# Mutating an antibody Fv against a Flavobacteriaceae DUF4160 domain-containing protein

Target sequence: MPTLLKKNGFRYFFYSNEHLPKHIHVEGKGGEAKIELDSLTLINAFNLKKKDLTVIIKTVTNQRFFFIRKWDEFYSI

Starting Fv (heavy chain H: and light chain L:, each numbered sequentially; target residues are unprefixed): VH: QVQLQQPGAEVVKPGASVRLSCKASGYTFTDYYMNWVKQRPGQGLEWIGNIDPQDGETNHNEKFKSKATLTADTSSSTAYMQLSSLTSDDSAVYYCARLYDDLTDLGYWGQGTTLTVSS VL: DVQMTQSPASLSVSVGETVTITCRASENIYGILAWYQQKQGKSPQLLVYAADKLAAGVPSRFSGSGSGTQYSLKINSLQSEDFGSYYCQHNNAPSMTFGSGTKLEIK

The predicted pose of the binder on its target:
């Protein structure tokens, strides 16, 4: 799975097969999260501290356009 | 109550440097990027850059990359912008601004610092 | 880089009129567009985010619309407090791009 970004101990990536709505997967520090890109809604999170979830949301918010662009490139939308 | 406090005015000589400050309160300073925006008199808004106070990562508008240096002091919850080699083109109001919580839009603005570069 | 073209540069209008301001992006920006109001001598204030969602406390006479490369801010039944400057803005992460602005003046 190609990593799009690494920051603060987390990697941000897509799986090879993805479906709408557009979203980003996050993995690190023994946990994982999935965030919908259009609304910045946390779809789910497992084994992450509140502090780390805040960092993830900050990063996804700051990189939202980059991730949406990469989604369209990867899935020919 | 998110507040971004900036000094009202600074007057400096051409060729000098200045460090503008933005003191944040009412939220966890390291949770959000701090943005800087320039507005010359009677002109529009220009994004200068931002900083992540947590790790010091900065991003710049290419136009300002050699002009502006962004730093943050987490112990005082204060972001700084140093402007170097000042000219009359640097005379402007400079805002610090933060995104709304989970939005990509600047919802919290300082009152701005009016910088005058004068002989 | 994404460029934002905002029009018109200025308008002279009367209280009670309806105004439309447009912003065009050089490429698809996926609705990642905001509108700001700046009154004389004040900081900008967020009006609309995500192209069509009103920020908290913004009167319903303001509305945003658009998709792809074309976006608009509409102000129905202008009030005296609505005069000032308006800016569109796209967050093209990590950077931000403002439109050139529209000055709304009393006729």
């Amino acid at each position: 799975m190609p990593t799009l970004l690494k920051k603060n101990g987390f990697r941000y990536f897509f799986y090879s097969n993805e479906h709408l709505p557009k979203h980003i997967h996050v993995e690190g520090k023994g946990g994982e999260a999935k965030i919908e890109l259009d609304s910045l809604t946390l779809i789910n999170a497992f084994n992450l501290k509140k502090k780390d979830l805040t960092v993830i949301i900050k990063t996804v918010t700051n990189q939202r356009f980059f991730f949406i662009r990469k989604w369209d490139e990867f899935y020919s939308i | 109550q998110v507040q971004l406090q900036q000094p009202g005015a600074e007057v400096v000589k051409p060729g000098a440097s200045v460090r503008l400050s933005c003191k944040a309160s009412g939220y966890t300073f390291t949770d959000y990027y701090m943005n800087w925006v320039k507005q010359r008199p009677g002109q529009g808004l220009e994004w200068i850059g931002n900083i992540d106070p947590q790790d010091g990562e900065t991003n710049h508008n290419e136009k300002f990359k050699s002009k502006a240096t962004l730093t943050a002091d987490t112990s005082s919850s204060t972001a700084y912008m140093q402007l170097s080699s000042l000219t009359s083109d640097d005379s402007a109001v400079y805002y610090c601004a933060r995104l709304y919580d989970d939005l990509t839009d600047l919802g919290y603005w300082g009152q701005g610092t009016t910088l005058t570069v004068s002989s | 880089d994404v460029q934002m073209t905002q029009s018109p540069a200025s308008l002279s209008v009367s209280v009670g009129e309806t105004v439309t301001i447009t912003c065009r992006a050089s490429e698809n920006i996926y609705g990642i567009l905001a509108w700001y109001q700046q009154k004389q001598g004040k900081s900008p204030q967020l009006l609309v985010y995500a192209a069509d969602k009103l920020a908290a406390g913004v009167p319903s006479r303001f509305s945003g619309s658009g998709s792809g490369t074309q976006y608009s801010l509409k102000i129905n039944s202008l009030q005296s407090e609505d005069f000032g400057s308006y800016y569109c803005q796209h967050n093209n992460a990590p950077s931000m791009t403002f439109g050139s602005g529209t000055k709304l003046e009393i006729k």

All structures and binding outcomes described here were computed rather than measured.

## Step 1. H:D102→V and L:P94→L

H:D102 in CDR-H3 grazed L40, and L:P94 in CDR-L3 lay at the edge of N62 and Q63. In the variant carrying H:D102→V and L:P94→L, predicted recognition of the target was poorer. It could not be placed reliably, so contacts offered no explanation. The starting design remained the running best.

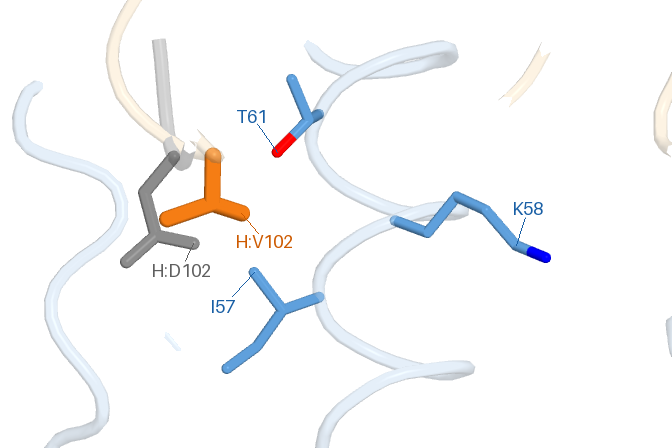
H:D102→V near I57, K58 and T61, with the old side chain gray, the new one orange and target residues blue. Throughout, dashed lines are the polar contacts of just the one model drawn; the text follows the consensus of the predictions, so the two can differ.

## Step 2. H:Q54→W and L:N91→I

H:Q54 in CDR-H2 hydrogen-bonded to K58, while L:N91 in CDR-L3 brushed F65. In the presence of H:Q54→W and L:N91→I, predicted binding appeared diminished. No dependable pose emerged to show which hydrophobic replacement was responsible, and both were dropped.

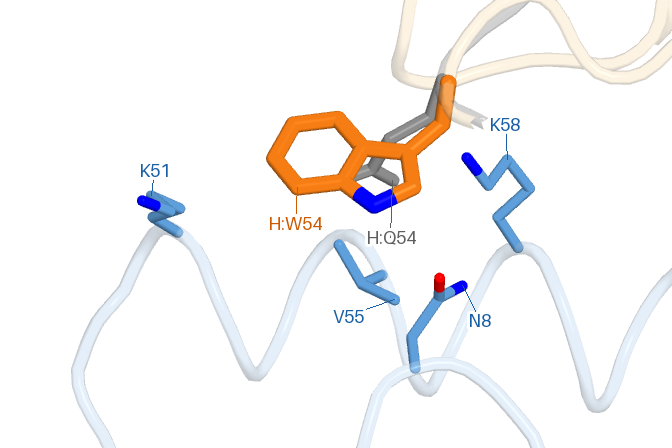
H:Q54→W laid onto the earlier pose, with N8, K51, V55 and K58.

## Step 3. H:D31→E and H:D102→P

H:D31 in CDR-H1 rested against T54, and H:D102 made only its marginal contact with L40. H:D31→E and H:D102→P yielded a binder predicted to grip the target far more firmly, and it became the running best.

H:E31 kept the T54 contact. H:P102 lay against I57 and formed a backbone hydrogen bond to T61, while H:L103 gained L40 and H:T104 lost R64. Proline may have shaped the loop to fit this hydrophobic patch, although its effect was not isolated.

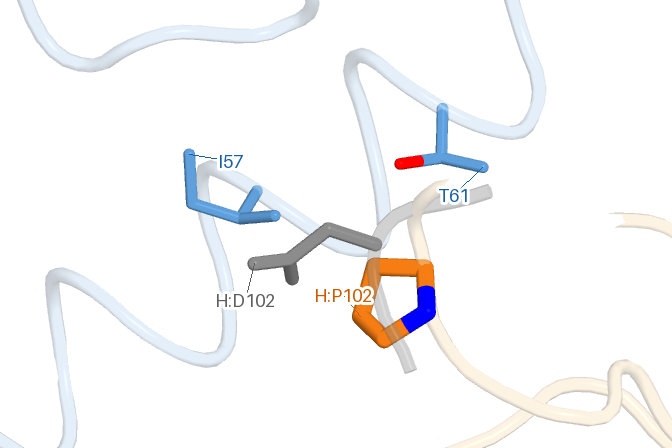
H:D102→P with I57 and T61.

## Step 4. H:Y33→T and L:Y30→F

H:Y33 in CDR-H1 lay against K58 and N62, hydrogen-bonding to the latter. L:Y30 in CDR-L1 spanned F65, I68, R69 and D72, with a hydrogen bond to D72. With the running best as the baseline, H:Y33→T and L:Y30→F sharply lowered predicted affinity and were discarded.

The pose was uncertain. Threonine lacks tyrosine's reach and phenylalanine its hydroxyl, so both hydrogen bonds may have been lost.

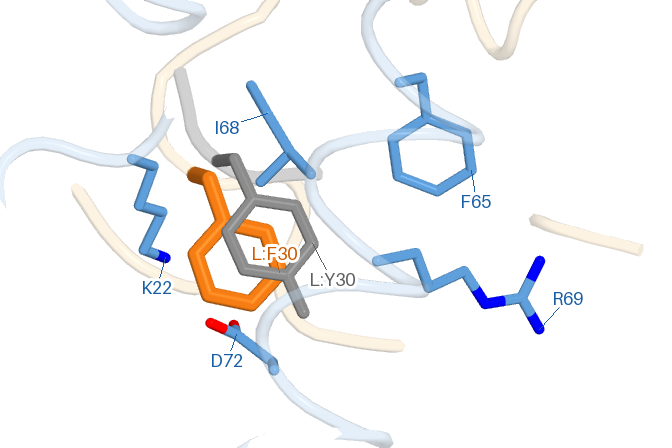
L:Y30→F laid onto the earlier pose, with K22, F65, I68, R69 and D72.

## Step 5. H:D55→I and L:A93→L

H:D55 in CDR-H2 formed a salt bridge with K7, and L:A93 in CDR-L3 skimmed N62 and Q63. The variant with H:D55→I and L:A93→L was predicted to bind much worse and was set aside.

H:I55 met V55, while L:L93 contacted N62 and Q63 and made a backbone hydrogen bond with N62. However, the pose shifted: H:E31 left T54, H:P102 left I57, and H:D52 lost its bridge to K7. The new contacts apparently could not repay these losses and that of the H:D55 charge.

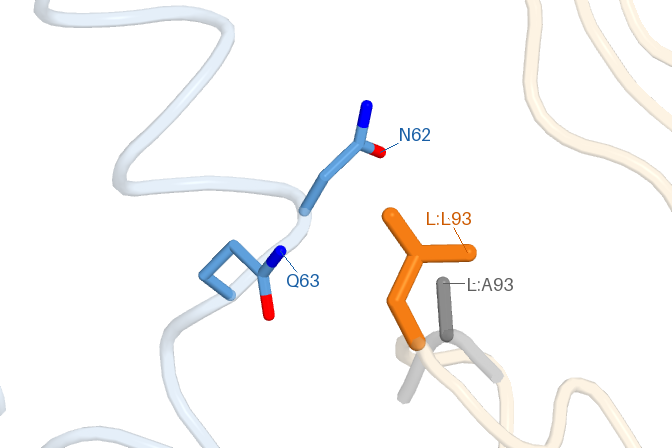
L:A93→L with N62 and Q63.

## Step 6. L:I32→F and L:N92→D

L:I32 in CDR-L1 sat against R64 and F65, and L:N92 in CDR-L3 against F65. For the variant with L:I32→F and L:N92→D, binding was expected to be weaker than that of the running best, which was retained.

L:F32 exchanged F65 for I68, L:D92 added a salt bridge with R69, and L:A93 reached F66, but H:Y33 lost its hydrogen bond to N62. The larger ring may have unsettled the fit around F65, though either mutation could have contributed.

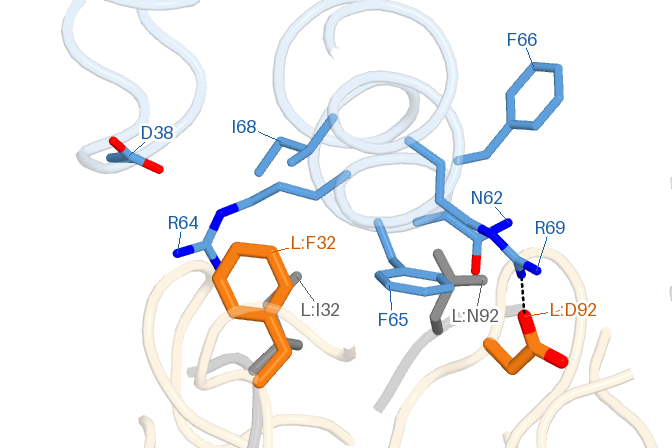
L:I32→F and L:N92→D with N62, R64, F65, F66, I68 and R69.

## Step 7. H:E31→M and H:D52→E

H:E31 contacted T54, and H:D52 in CDR-H2 formed salt bridges with both K7 and K58. In the variant carrying H:E31→M and H:D52→E, predicted recognition was much poorer, and neither mutation was kept.

Its placement was unresolved. Methionine removed a charge near a lysine-rich surface, and the longer glutamate may have been unable to engage both lysines.

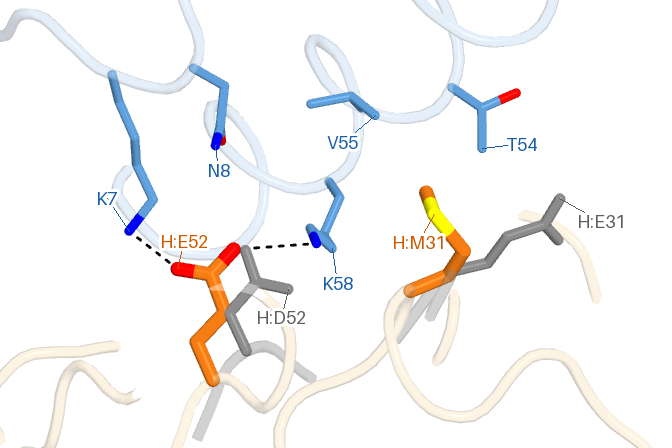
H:D52→E and H:E31→M with K7, N8, T54, V55 and K58.

## Step 8. H:Y33→H and H:P102→E

H:Y33 engaged K58 and N62, while H:P102 contacted I57 and bonded to T61 through its backbone. In the presence of H:Y33→H and H:P102→E, predicted binding appeared greatly diminished, and the pair was dropped.

No trustworthy pose was obtained. Histidine may have been too short to replace tyrosine, and glutamate plausibly suited the hydrophobic I57 poorly.

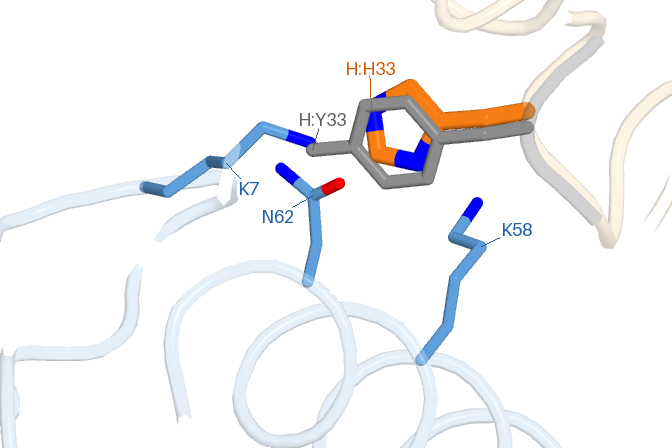
H:Y33→H laid onto the earlier pose, with K7, K58 and N62.

## Step 9. H:Y32→W and H:Y33→R

H:Y32 in CDR-H1 only grazed K58, whereas H:Y33 leaned on it and hydrogen-bonded to N62. H:Y32→W and H:Y33→R yielded a binder predicted to grip far less firmly than the running best, which stood.

H:W32 found no stable contact. H:R33 preserved the N62 bond but brought positive charge close to K7. H:D52 and H:D55 both lost their bridges to K7, and H:N50 its hydrogen bond to N62. Repulsion probably disrupted this polar network.

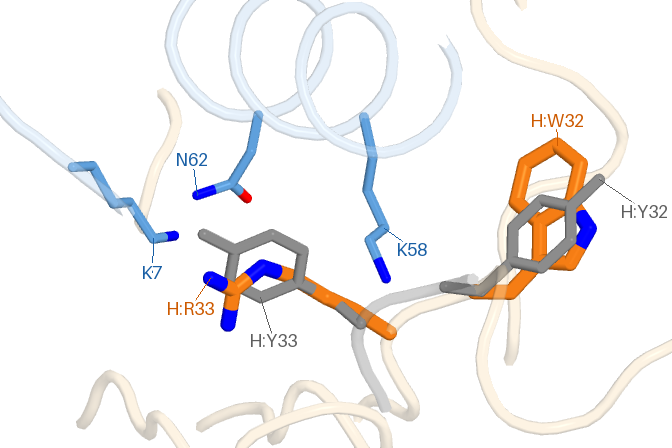
H:Y33→R and H:Y32→W with K7, K58 and N62.

## Step 10. H:D52→E and H:Q54→N

H:D52 bridged K7 and K58, and H:Q54 hydrogen-bonded to K58. Relative to the running best, H:D52→E and H:Q54→N lowered predicted affinity substantially and were not adopted.

H:E52 retained K58 but not K7, and the shorter H:N54 scarcely reached K58. Together with step 7, this suggested that length mattered alongside charge at H:52, although glutamate was never tested alone.

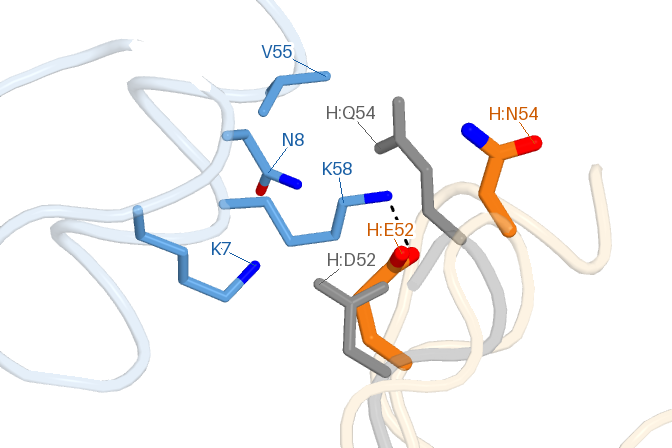
H:D52→E and H:Q54→N with K7, N8, V55 and K58.

## Step 11. H:Y33→H and L:Y30→D

H:Y33 contacted K58 and N62, and L:Y30 covered the helix from F65 to D72. The variant with H:Y33→H and L:Y30→D was predicted to bind far worse and was discarded.

The model could not settle on a pose. Aspartate offered no ring to cover F65 and I68 and may have repelled D72, compounding any cost of the histidine.

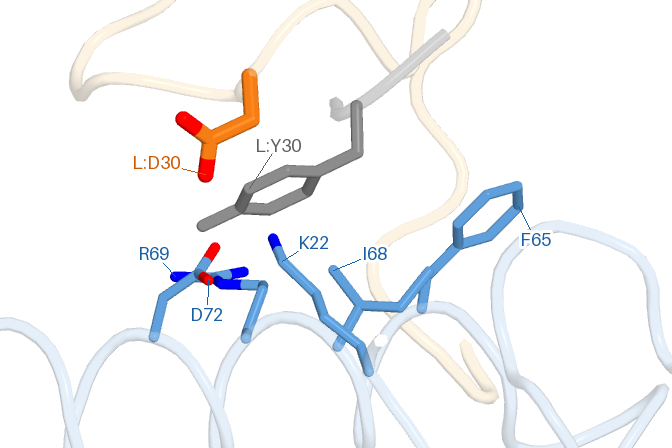
L:Y30→D with K22, F65, I68, R69 and D72.

## Step 12. H:Q54→Y and L:I32→L

H:Q54 hydrogen-bonded to K58, and L:I32 touched R64 and F65. For the variant with H:Q54→Y and L:I32→L, binding was expected to be stronger, and it became the running best.

H:Y54 gave up the K58 bond and lay against N8, K51 and V55, while L:L32 kept only F65. The broader contact of the tyrosine may have helped, but it was not isolated. An aromatic ring here was no guarantee, since the tryptophan variant of step 2, which also carried L:N91→I, had fared worse.

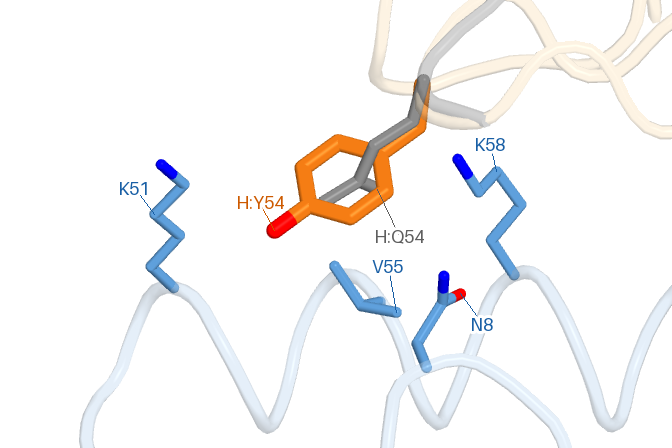
H:Q54→Y with N8, K51, V55 and K58.

## Step 13. H:L99→R and H:L106→Y

In CDR-H3, H:L99 brushed T61 and H:L106 had no persistent target contact. In the variant carrying H:L99→R and H:L106→Y, predicted recognition was better, and both mutations were carried forward.

H:R99 settled against T61, perhaps through its longer reach. H:Y106 still made no lasting contact, and H:Y33 lost a hydrogen bond to K7. These small changes did not fully explain the gain.

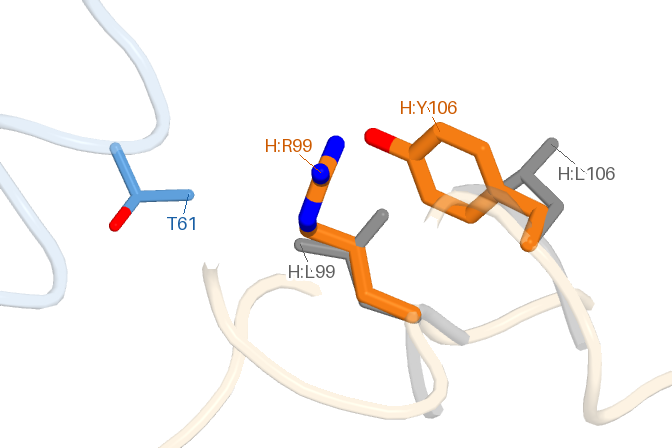
H:L99→R and H:L106→Y with T61.

## Step 14. L:N91→G and L:P94→N

L:N91 lightly touched F65, and L:P94 bordered N62 and Q63. In the presence of L:N91→G and L:P94→N, predicted binding appeared much diminished, so the running best was retained.

No reliable pose was found. Steps 1 and 2 had also altered these positions and lost ground, hinting that the original residues supported the shape of CDR-L3.

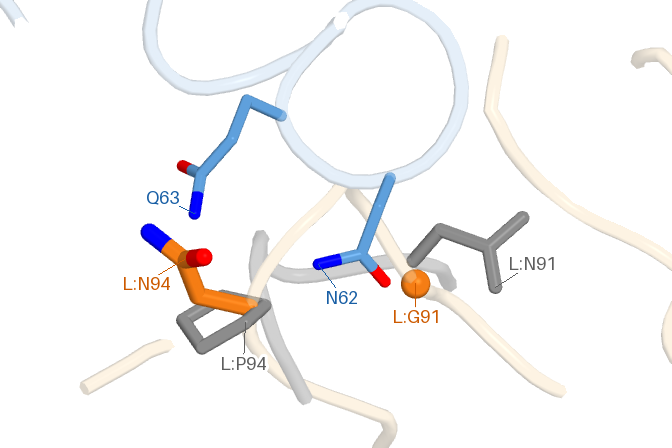
L:P94→N and L:N91→G laid onto the earlier pose, with N62 and Q63.

## Step 15. H:Y32→I and L:A93→I

H:Y32 skimmed K58, and L:A93 sat against Q63. H:Y32→I and L:A93→I yielded a binder predicted to grip much less firmly than the running best, and both were dropped.

H:I32 remained marginal, while L:I93 contacted F65 and F66 instead of Q63. The contacts did not explain so large a decline, though, as in step 5, extra bulk at L:93 may have been hard to accommodate.

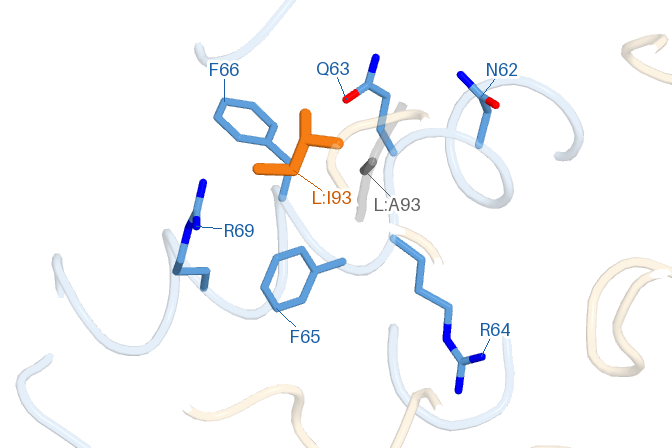
L:A93→I with N62, Q63, R64, F65, F66 and R69.

## The final design and what the target favored

The best design overall came from step 13 and combined H:D31→E, H:Q54→Y, H:L99→R, H:D102→P, H:L106→Y and L:I32→L. It was predicted to bind far better than the starting Fv, with a confidently modelled interface.

Final sequence: VH: QVQLQQPGAEVVKPGASVRLSCKASGYTFTEYYMNWVKQRPGQGLEWIGNIDPYDGETNHNEKFKSKATLTADTSSSTAYMQLSSLTSDDSAVYYCARRYDPLTDYGYWGQGTTLTVSS VL: DVQMTQSPASLSVSVGETVTITCRASENIYGLLAWYQQKQGKSPQLLVYAADKLAAGVPSRFSGSGSGTQYSLKINSLQSEDFGSYYCQHNNAPSMTFGSGTKLEIK

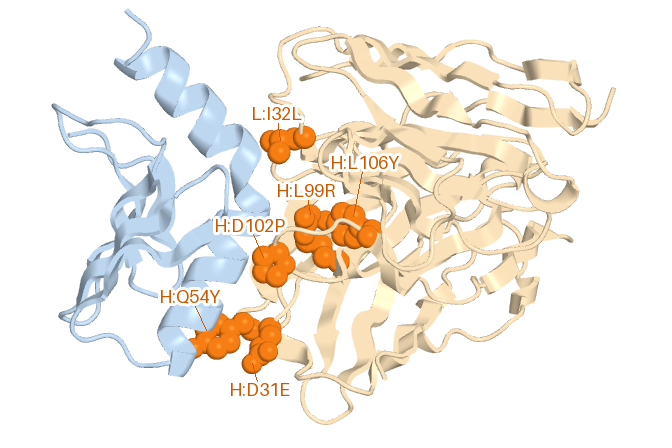
The final complex, with the target pale blue, the binder pale orange and side chains differing from the start as orange spheres.

Because mutations came in pairs, preferences at single positions remained inferences. The predictions favored acidic residues facing K7 at H:52, H:55 and H:57, with a short aspartate at H:52 that also reached K58. They favored tyrosine at H:33 and L:30, where the ring covered a helix surface and hydrogen bonds reached N62 and D72, respectively. The best design also placed tyrosine at H:54 against N8, K51 and V55, arginine at H:99 against T61, and nonpolar H:P102 and H:L103 against I57 and L40. Around F65, it used L:V2, L:I29, L:Y30, L:L32 and L:H90, with the acidic L:E27 pairing with R69 nearby.

The predictions argued against positive charge near K7, a longer acid at H:52, replacing H:Y33 or L:Y30, and enlarging L:32 to phenylalanine. They also favored keeping L:A93 small and preserving L:N91, L:P94 and H:Y32, even though those three made little direct contact with the target.